# Binder interactions with a transposase IS200-like domain

The target is a bacterial transposase IS200-like domain-containing protein.

Target sequence: MKNERDRKSIRLRNYDYSKPGFYFVTICTYGREESFGNIVDNKMVVNDIGSIIESCWLKITEHFPFTKLDTYQIMPNHMHGIIEIMPNAAGACIEGVQYIEPLQPEIKPQQNKYQKTIPKSICSIVRTYKGAVTRIVRKTEFGMIIWQRNYHDHIIRDKFELERIRKYIRMNPERWYEDRNNPKNFKSKQKC

Starting minibinder sequence: MIELTMESIREAFEQGDLEELYRLYDAVLEVMRENGGPTDRYLDDLFEKALIAIAIVKARQNQ

Modelled complex:
């Protein structure tokens, strides 16, 4: 029973969402609505809302310059992505000072310098992304509810896991039929 | 890895047992790592089902 003790200290890695690293996120539509498009010939074909989803995703790094976007995939009723929170963005690493950036008002012209949830957390990034999508959709179409209330994130703990999750994300369109038609996967038949 | 089966993942999913799902997920990753790289289709399927099950259960329980 000693084996779990010397694992990659998984319990020690189950910590702060603002730590540097790669984060796998899954964000689902409200009510499992297939709002983003559909799969044609094992490929995702986005519609207008799906295009907004993708455009906002690609702009995350403009709002959060300490991030990098890795693999992502939009599906009809959800999306997966990997966001890297970089270590020591903007050179704060050498000081070893506070974890929060040093109040950079110029980088975010109208930003509130004292966001309550710490601007580097994956939760803040996803919340901002979901909000940006919602605002655009409401102005171009109507006041629809797009997102499930919550989302899932998972910190990726090493390069082997990262590559496996990258592969999973890329294969999502080809596996859409299996996911939807597997009776075990549809026990509750909702979120993703 | 003796208990690493689609049935084990399905049971943990049906019970909403997130802790067990993470344990199964981590066990699959460890088997894949010990095999030294490319895995067979069965291990890939286990990995993907556990990952999906975690996402679904976690999203429901965060409600």

All structures and effects on binding described here come from computational prediction and should be read as plausible estimates, since none has been measured.

## Charged positions on binder helices 2 and 3

The first variant is E30G/D44H. Binder E30, on helix 2, has no stable target contact, while D44, on helix 3, forms a salt bridge with target K167. Against the target, this form is predicted to perform worse than the parent sequence, which is retained. G30 remains out of contact, H44 only rests against K167, and the pose shifts. Either the lost charge pair or the poor helix propensity of glycine could be responsible.

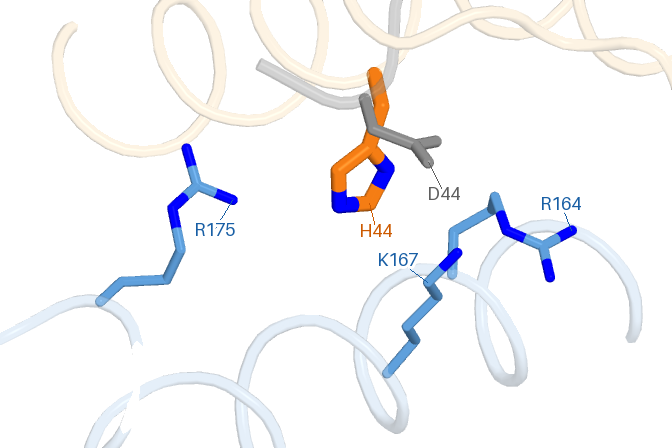
D44H near target R164, K167 and R175, with the old side chain in gray, the new one in orange and target residues in blue. The close-ups each come from a single predicted structure, whose polar contacts are dashed; some don't hold up in repeat predictions, and the text doesn't count them.

K58D reverses a charge on helix 3, where the lysine forms a salt bridge with target D153 and a hydrogen bond to its backbone. The variant is predicted to be a stronger binder and becomes the parent sequence. D58 packs against target H152 and hydrogen-bonds to it, and in the shifted pose binder Y25 leaves target H154. A short side chain that engages the histidine appears to be worth more here than the original charge pair.

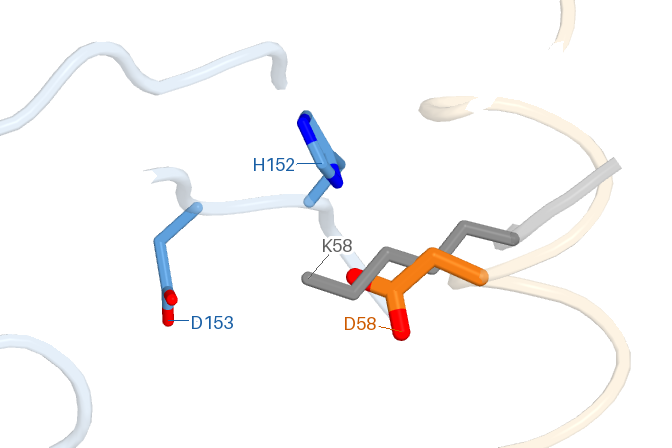
K58D with target H152 and D153.

R33E reverses a charge on helix 2, where the arginine pairs with target D158 and lies against target F160. Following this change, predicted binding is reduced, and the parent sequence stands. E33 still meets F160 but places a negative charge beside D158, so the likely cause is an attraction turned into a repulsion.

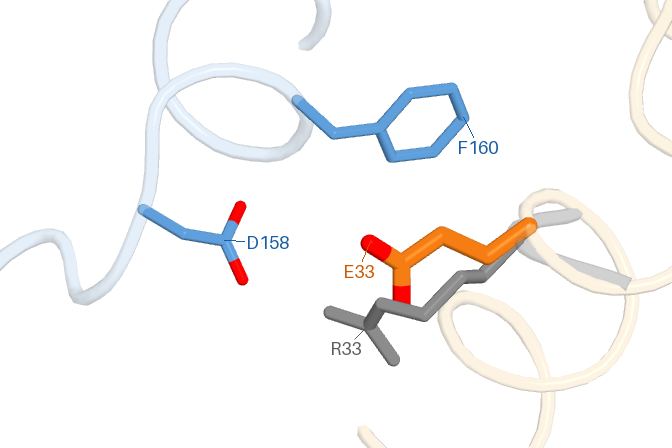
R33E with target D158 and F160, the old binder superposed on the new pose.

## Binder helix 3 along the target's aromatic surface

In F13Y/I52D, the helix 1 phenylalanine has no persistent target contact, and the helix 3 isoleucine only grazes target H80, Y168 and N181. The pair produces tighter predicted binding, and both changes are carried forward. Y13 brushes target R32, while D52 packs against and hydrogen-bonds to target Y168, despite the nearby negative charge of target D179. The pose shifts, bringing binder R10 onto target F186 and binder A55 onto target T26. The new hydrogen bond is a plausible source of the gain, although neither change is tested alone.

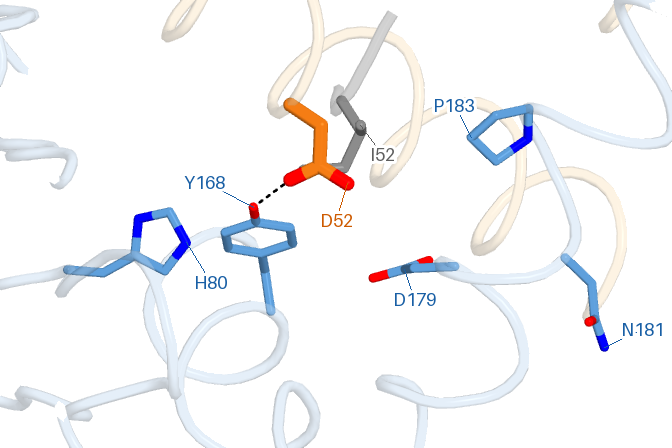
I52D with target H80, Y168, D179, N181 and P183.

D58E adds a methylene group to the binder aspartate, which at this stage forms a salt bridge with target R11 as well as contacting target H152. The predictions mark the variant as a far worse binder, so D58 stays. E58 preserves the H152 contacts but loses R11, and the pose moves, separating binder R10 from target F186. Since aspartate outperforms both lysine and glutamate, the position probably depends on a short reach as well as on charge.

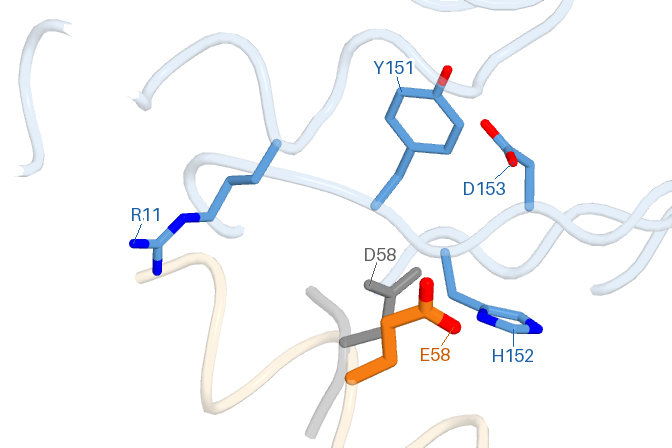
D58E with target R11, Y151, H152 and D153.

F47Y adds a hydroxyl to a helix 3 ring that sits against target R164, I165 and Y168. This form is predicted to perform far worse than the parent sequence and is dropped. The model cannot place the variant reliably, so its contacts are unknown. One possibility is that the hydroxyl finds neither room nor a hydrogen-bonding partner in a closely packed site.

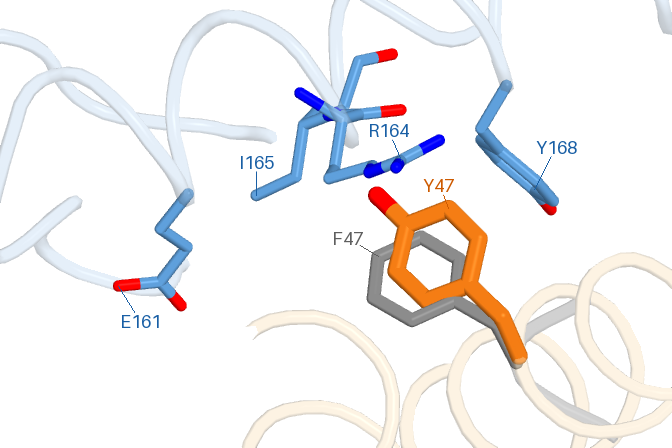
F47Y with target E161, R164, I165 and Y168, the variant superposed on the earlier design's pose.

I54T replaces a helix 3 isoleucine that makes only marginal contact with target H152. The variant is expected to be about as effective a binder as the parent sequence and is not adopted. T54 is equally peripheral, which suggests that the interface depends little on this side chain.

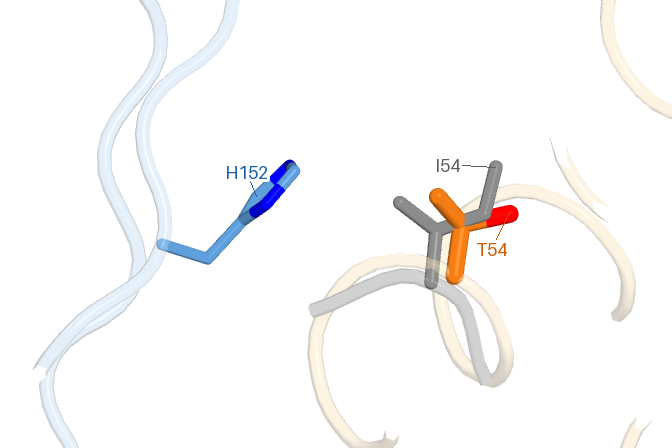
I54T with target H152.

A55I enlarges the neighboring binder residue, an alanine that touches T26 and H152 on the target's strands. Following this change, predicted binding is enhanced, and I55 enters the parent sequence. The isoleucine keeps both contacts and also reaches target F24. Its branched, nonpolar side chain probably fills space against the strands that a methyl group leaves open.

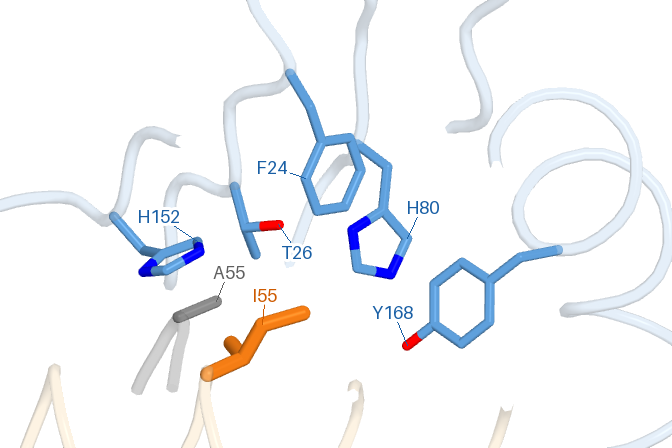
A55I with target F24, T26, H80, H152 and Y168.

## Binder helix 2 and the end of helix 3

Y25I/M32F alters the face of helix 2. Binder Y25 packs against and hydrogen-bonds to target E161, and binder M32 lies against target F160 and R164. The combination produces far weaker predicted binding and is discarded. No reliable pose emerges to explain the result. Isoleucine cannot supply the tyrosine's hydrogen bond, and a rigid phenyl ring may fit poorly where methionine can flex, but the two effects cannot be separated.

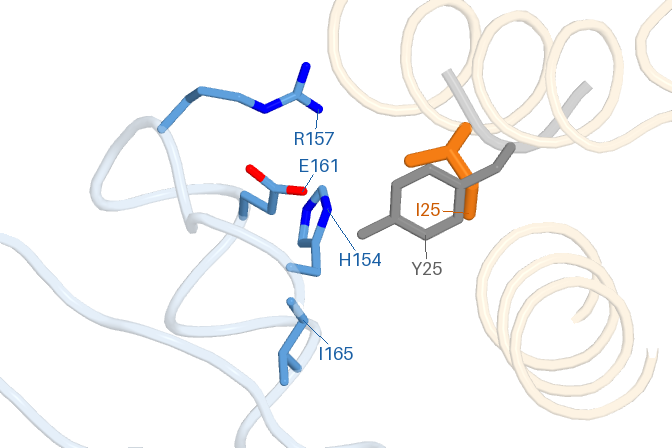
Y25I with target H154, R157, E161 and I165.

M32Q/E48Y/N62R spans both helices. Binder M32 contacts target F160 and R164, E48 packs against target Y168 and R175 and forms a salt bridge with the latter, and N62 makes a backbone hydrogen bond to target N150. The combination is predicted to be roughly neutral, leaving the parent sequence unchanged.

Q32 keeps the methionine's packing and adds a hydrogen bond to R164. Y48 keeps the glutamate's packing but trades the salt bridge for hydrogen bonds to target N172 and D179. R62 retains the backbone bond, lies along N150, bonds to the backbone of target Y151 and pairs with target D153. The pose also shifts, with binder P38 meeting R164 and binder I55 meeting Y168. These additions may bring little because exposed polar groups must give up water to pair with the target, or because gains and losses cancel.

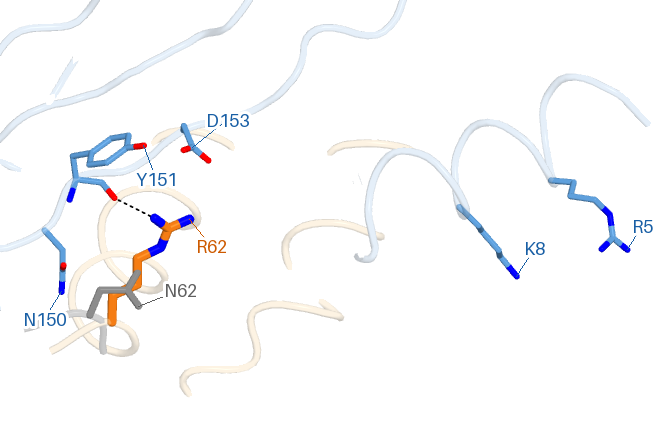
N62R with target R5, K8, N150, Y151 and D153.

In Y22W/A59L/N62K, the helix 2 tyrosine touches target I10, while A59 and N62, near the end of helix 3, make backbone hydrogen bonds to target Q148 and N150, respectively. This form is predicted to perform better than the parent sequence, and all three changes are kept. In a shifted pose, W22 lies against target H154, and L59 packs against target C28, Y151 and H152. K62 keeps the backbone bond, rests on N150 and hydrogen-bonds to the Y151 backbone. Greater nonpolar coverage by tryptophan and leucine is a reasonable explanation, though no single change can be credited.

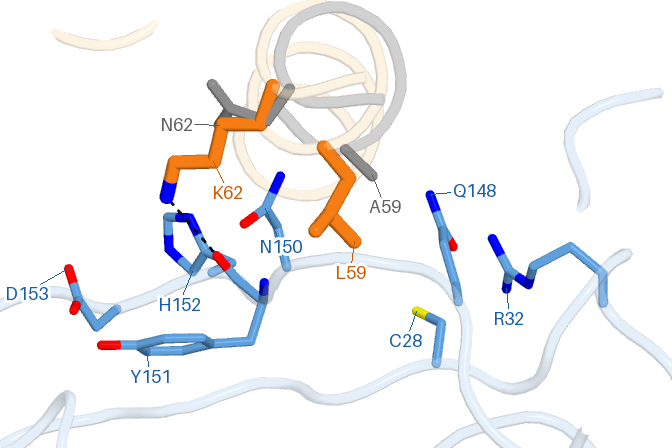
N62K and A59L with target C28, R32, Q148, N150, Y151, H152 and D153.

## The middle of binder helix 3 and outlying positions

E48Y is now made alone, replacing the glutamate that packs against target Y168 and R175 and forms a salt bridge with R175. The variant is predicted to bind about as well as the parent sequence, which keeps E48. Y48 packs against target Y168, M171 and R175 and hydrogen-bonds to target N172. Elsewhere, binder D52 bonds to the backbone of target R180, and binder I55 and I56 reach target Y168 and N181, respectively. The new contacts seem only to compensate for the lost salt bridge.

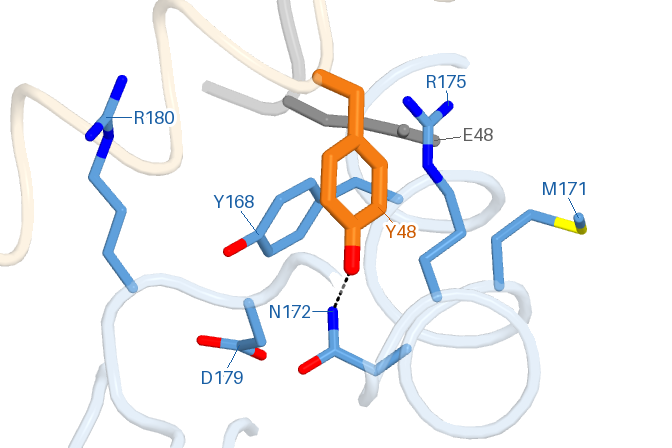
E48Y with target Y168, M171, N172, R175, D179 and R180.

S8A/E34A/L51M combines changes on all three binder helices. S8 and E34 have no lasting target contacts, whereas L51 sits against target F24 and Y168. Following these changes, predicted binding is essentially unaltered, and none is retained. Both alanines stay clear of the target, and M51 keeps the leucine's partners while adding target I165. Binder I55 also meets Y168, and binder Q63 gains a backbone hydrogen bond to target R149. The new contacts are apparently too minor to matter.

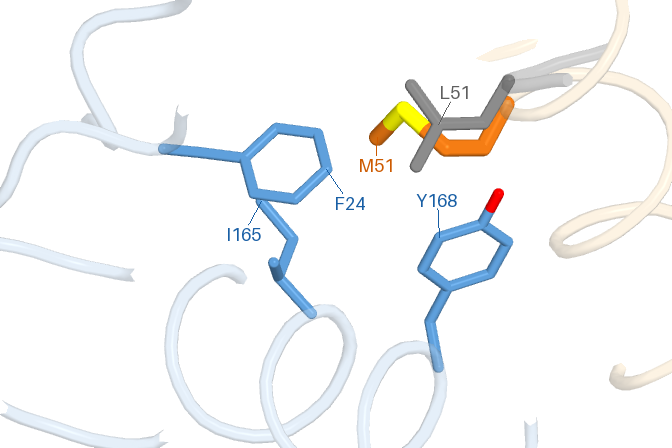
L51M with target F24, I165 and Y168.

A53S adds a hydroxyl to a helix 3 residue with no consistent target contact. It produces about the same predicted binding, so the parent sequence keeps its alanine. S53 also finds no stable partner, as would be expected of a position outside the binding face.

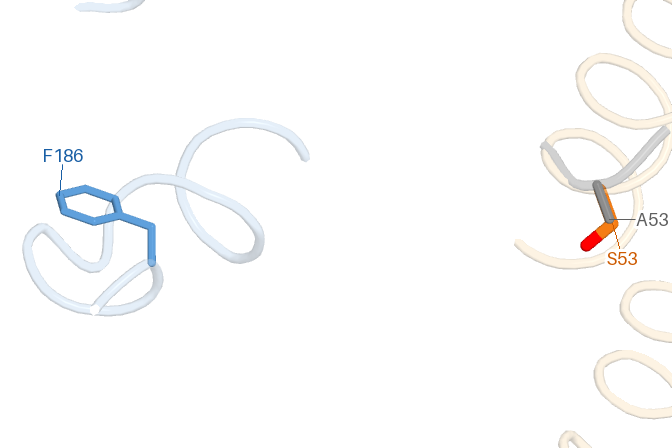
A53S with target F186.

L51M alone replaces the binder leucine that rests on target F24 and Y168. The predictions class it as a neutral change, and L51 remains. M51 again extends to target I165 while holding both aromatic contacts. The site appears to be served equally by either medium-sized hydrophobic side chain.

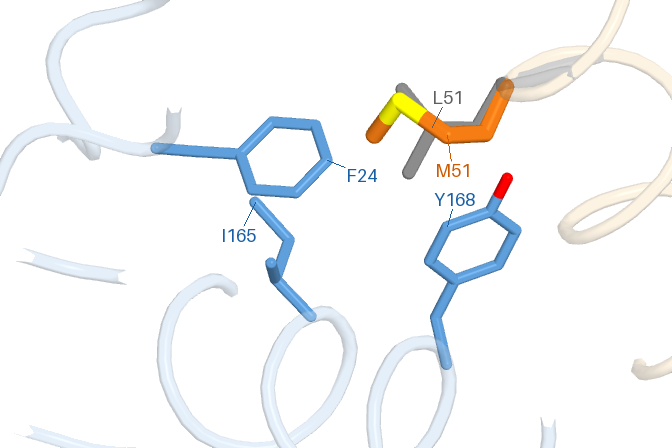
L51M with target F24, I165 and Y168.

I55R introduces a charge at the binder position that packs against target F24, T26 and H152. This form is predicted to perform far worse than the parent sequence and is rejected. R55 loses that packing and, in a displaced pose, lies near the like charge of target R149, while binder L29 loses target R164. Together with the alanine and isoleucine results, this suggests a site that rewards compact nonpolar bulk and accommodates a long, charged side chain poorly.

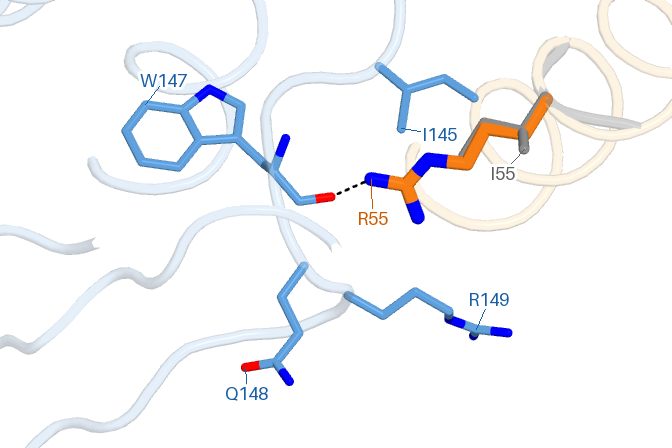
I55R with target I145, W147, Q148 and R149, the old binder superposed on the new pose.

## The resulting interface

The best design overall carries F13Y/Y22W/I52D/A55I/K58D/A59L/N62K. It is predicted to bind far better than the starting design, and its interface is modelled with confidence.

Final sequence: MIELTMESIREAYEQGDLEELWRLYDAVLEVMRENGGPTDRYLDDLFEKALDAIIIVDLRQKQ

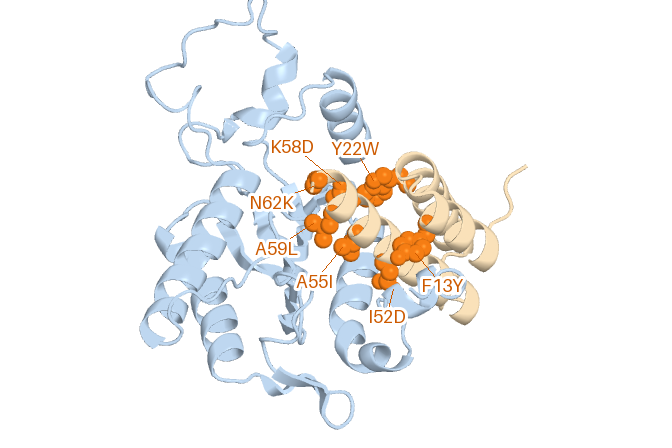
The whole final complex, with the target in pale blue, the binder in pale orange and side chains that differ from the start as orange spheres.

The predictions favor a hydrophobic face on binder helix 3, with phenylalanine at 47 against target R164, leucine or methionine at 51 against target F24 and Y168, and isoleucine at 55 against target F24, T26 and H152. Aspartate at 58 engages target H152. The best design also has D52 at target Y168 and R175, L59 at target C28 and Y151, K62 at target N150 and W22 at target H154, although these are supported only in combination with other changes.

Along helix 2, the predictions favor keeping Y25 at target E161, L29 and M32 over target F160 and R164, and a positive charge at 33 facing target D158. Binder D26 and D44 complete the charge pairing, with target R157 and K167, respectively. Position 48 accepts glutamate or tyrosine, and positions 53 and 54 tolerate the small polar residues tried.

The predictions disfavor an acid at 33, a hydroxyl on the ring at 47, arginine at 55 and the longer lysine or glutamate at 58, as well as the paired changes Y25I/M32F and E30G/D44H.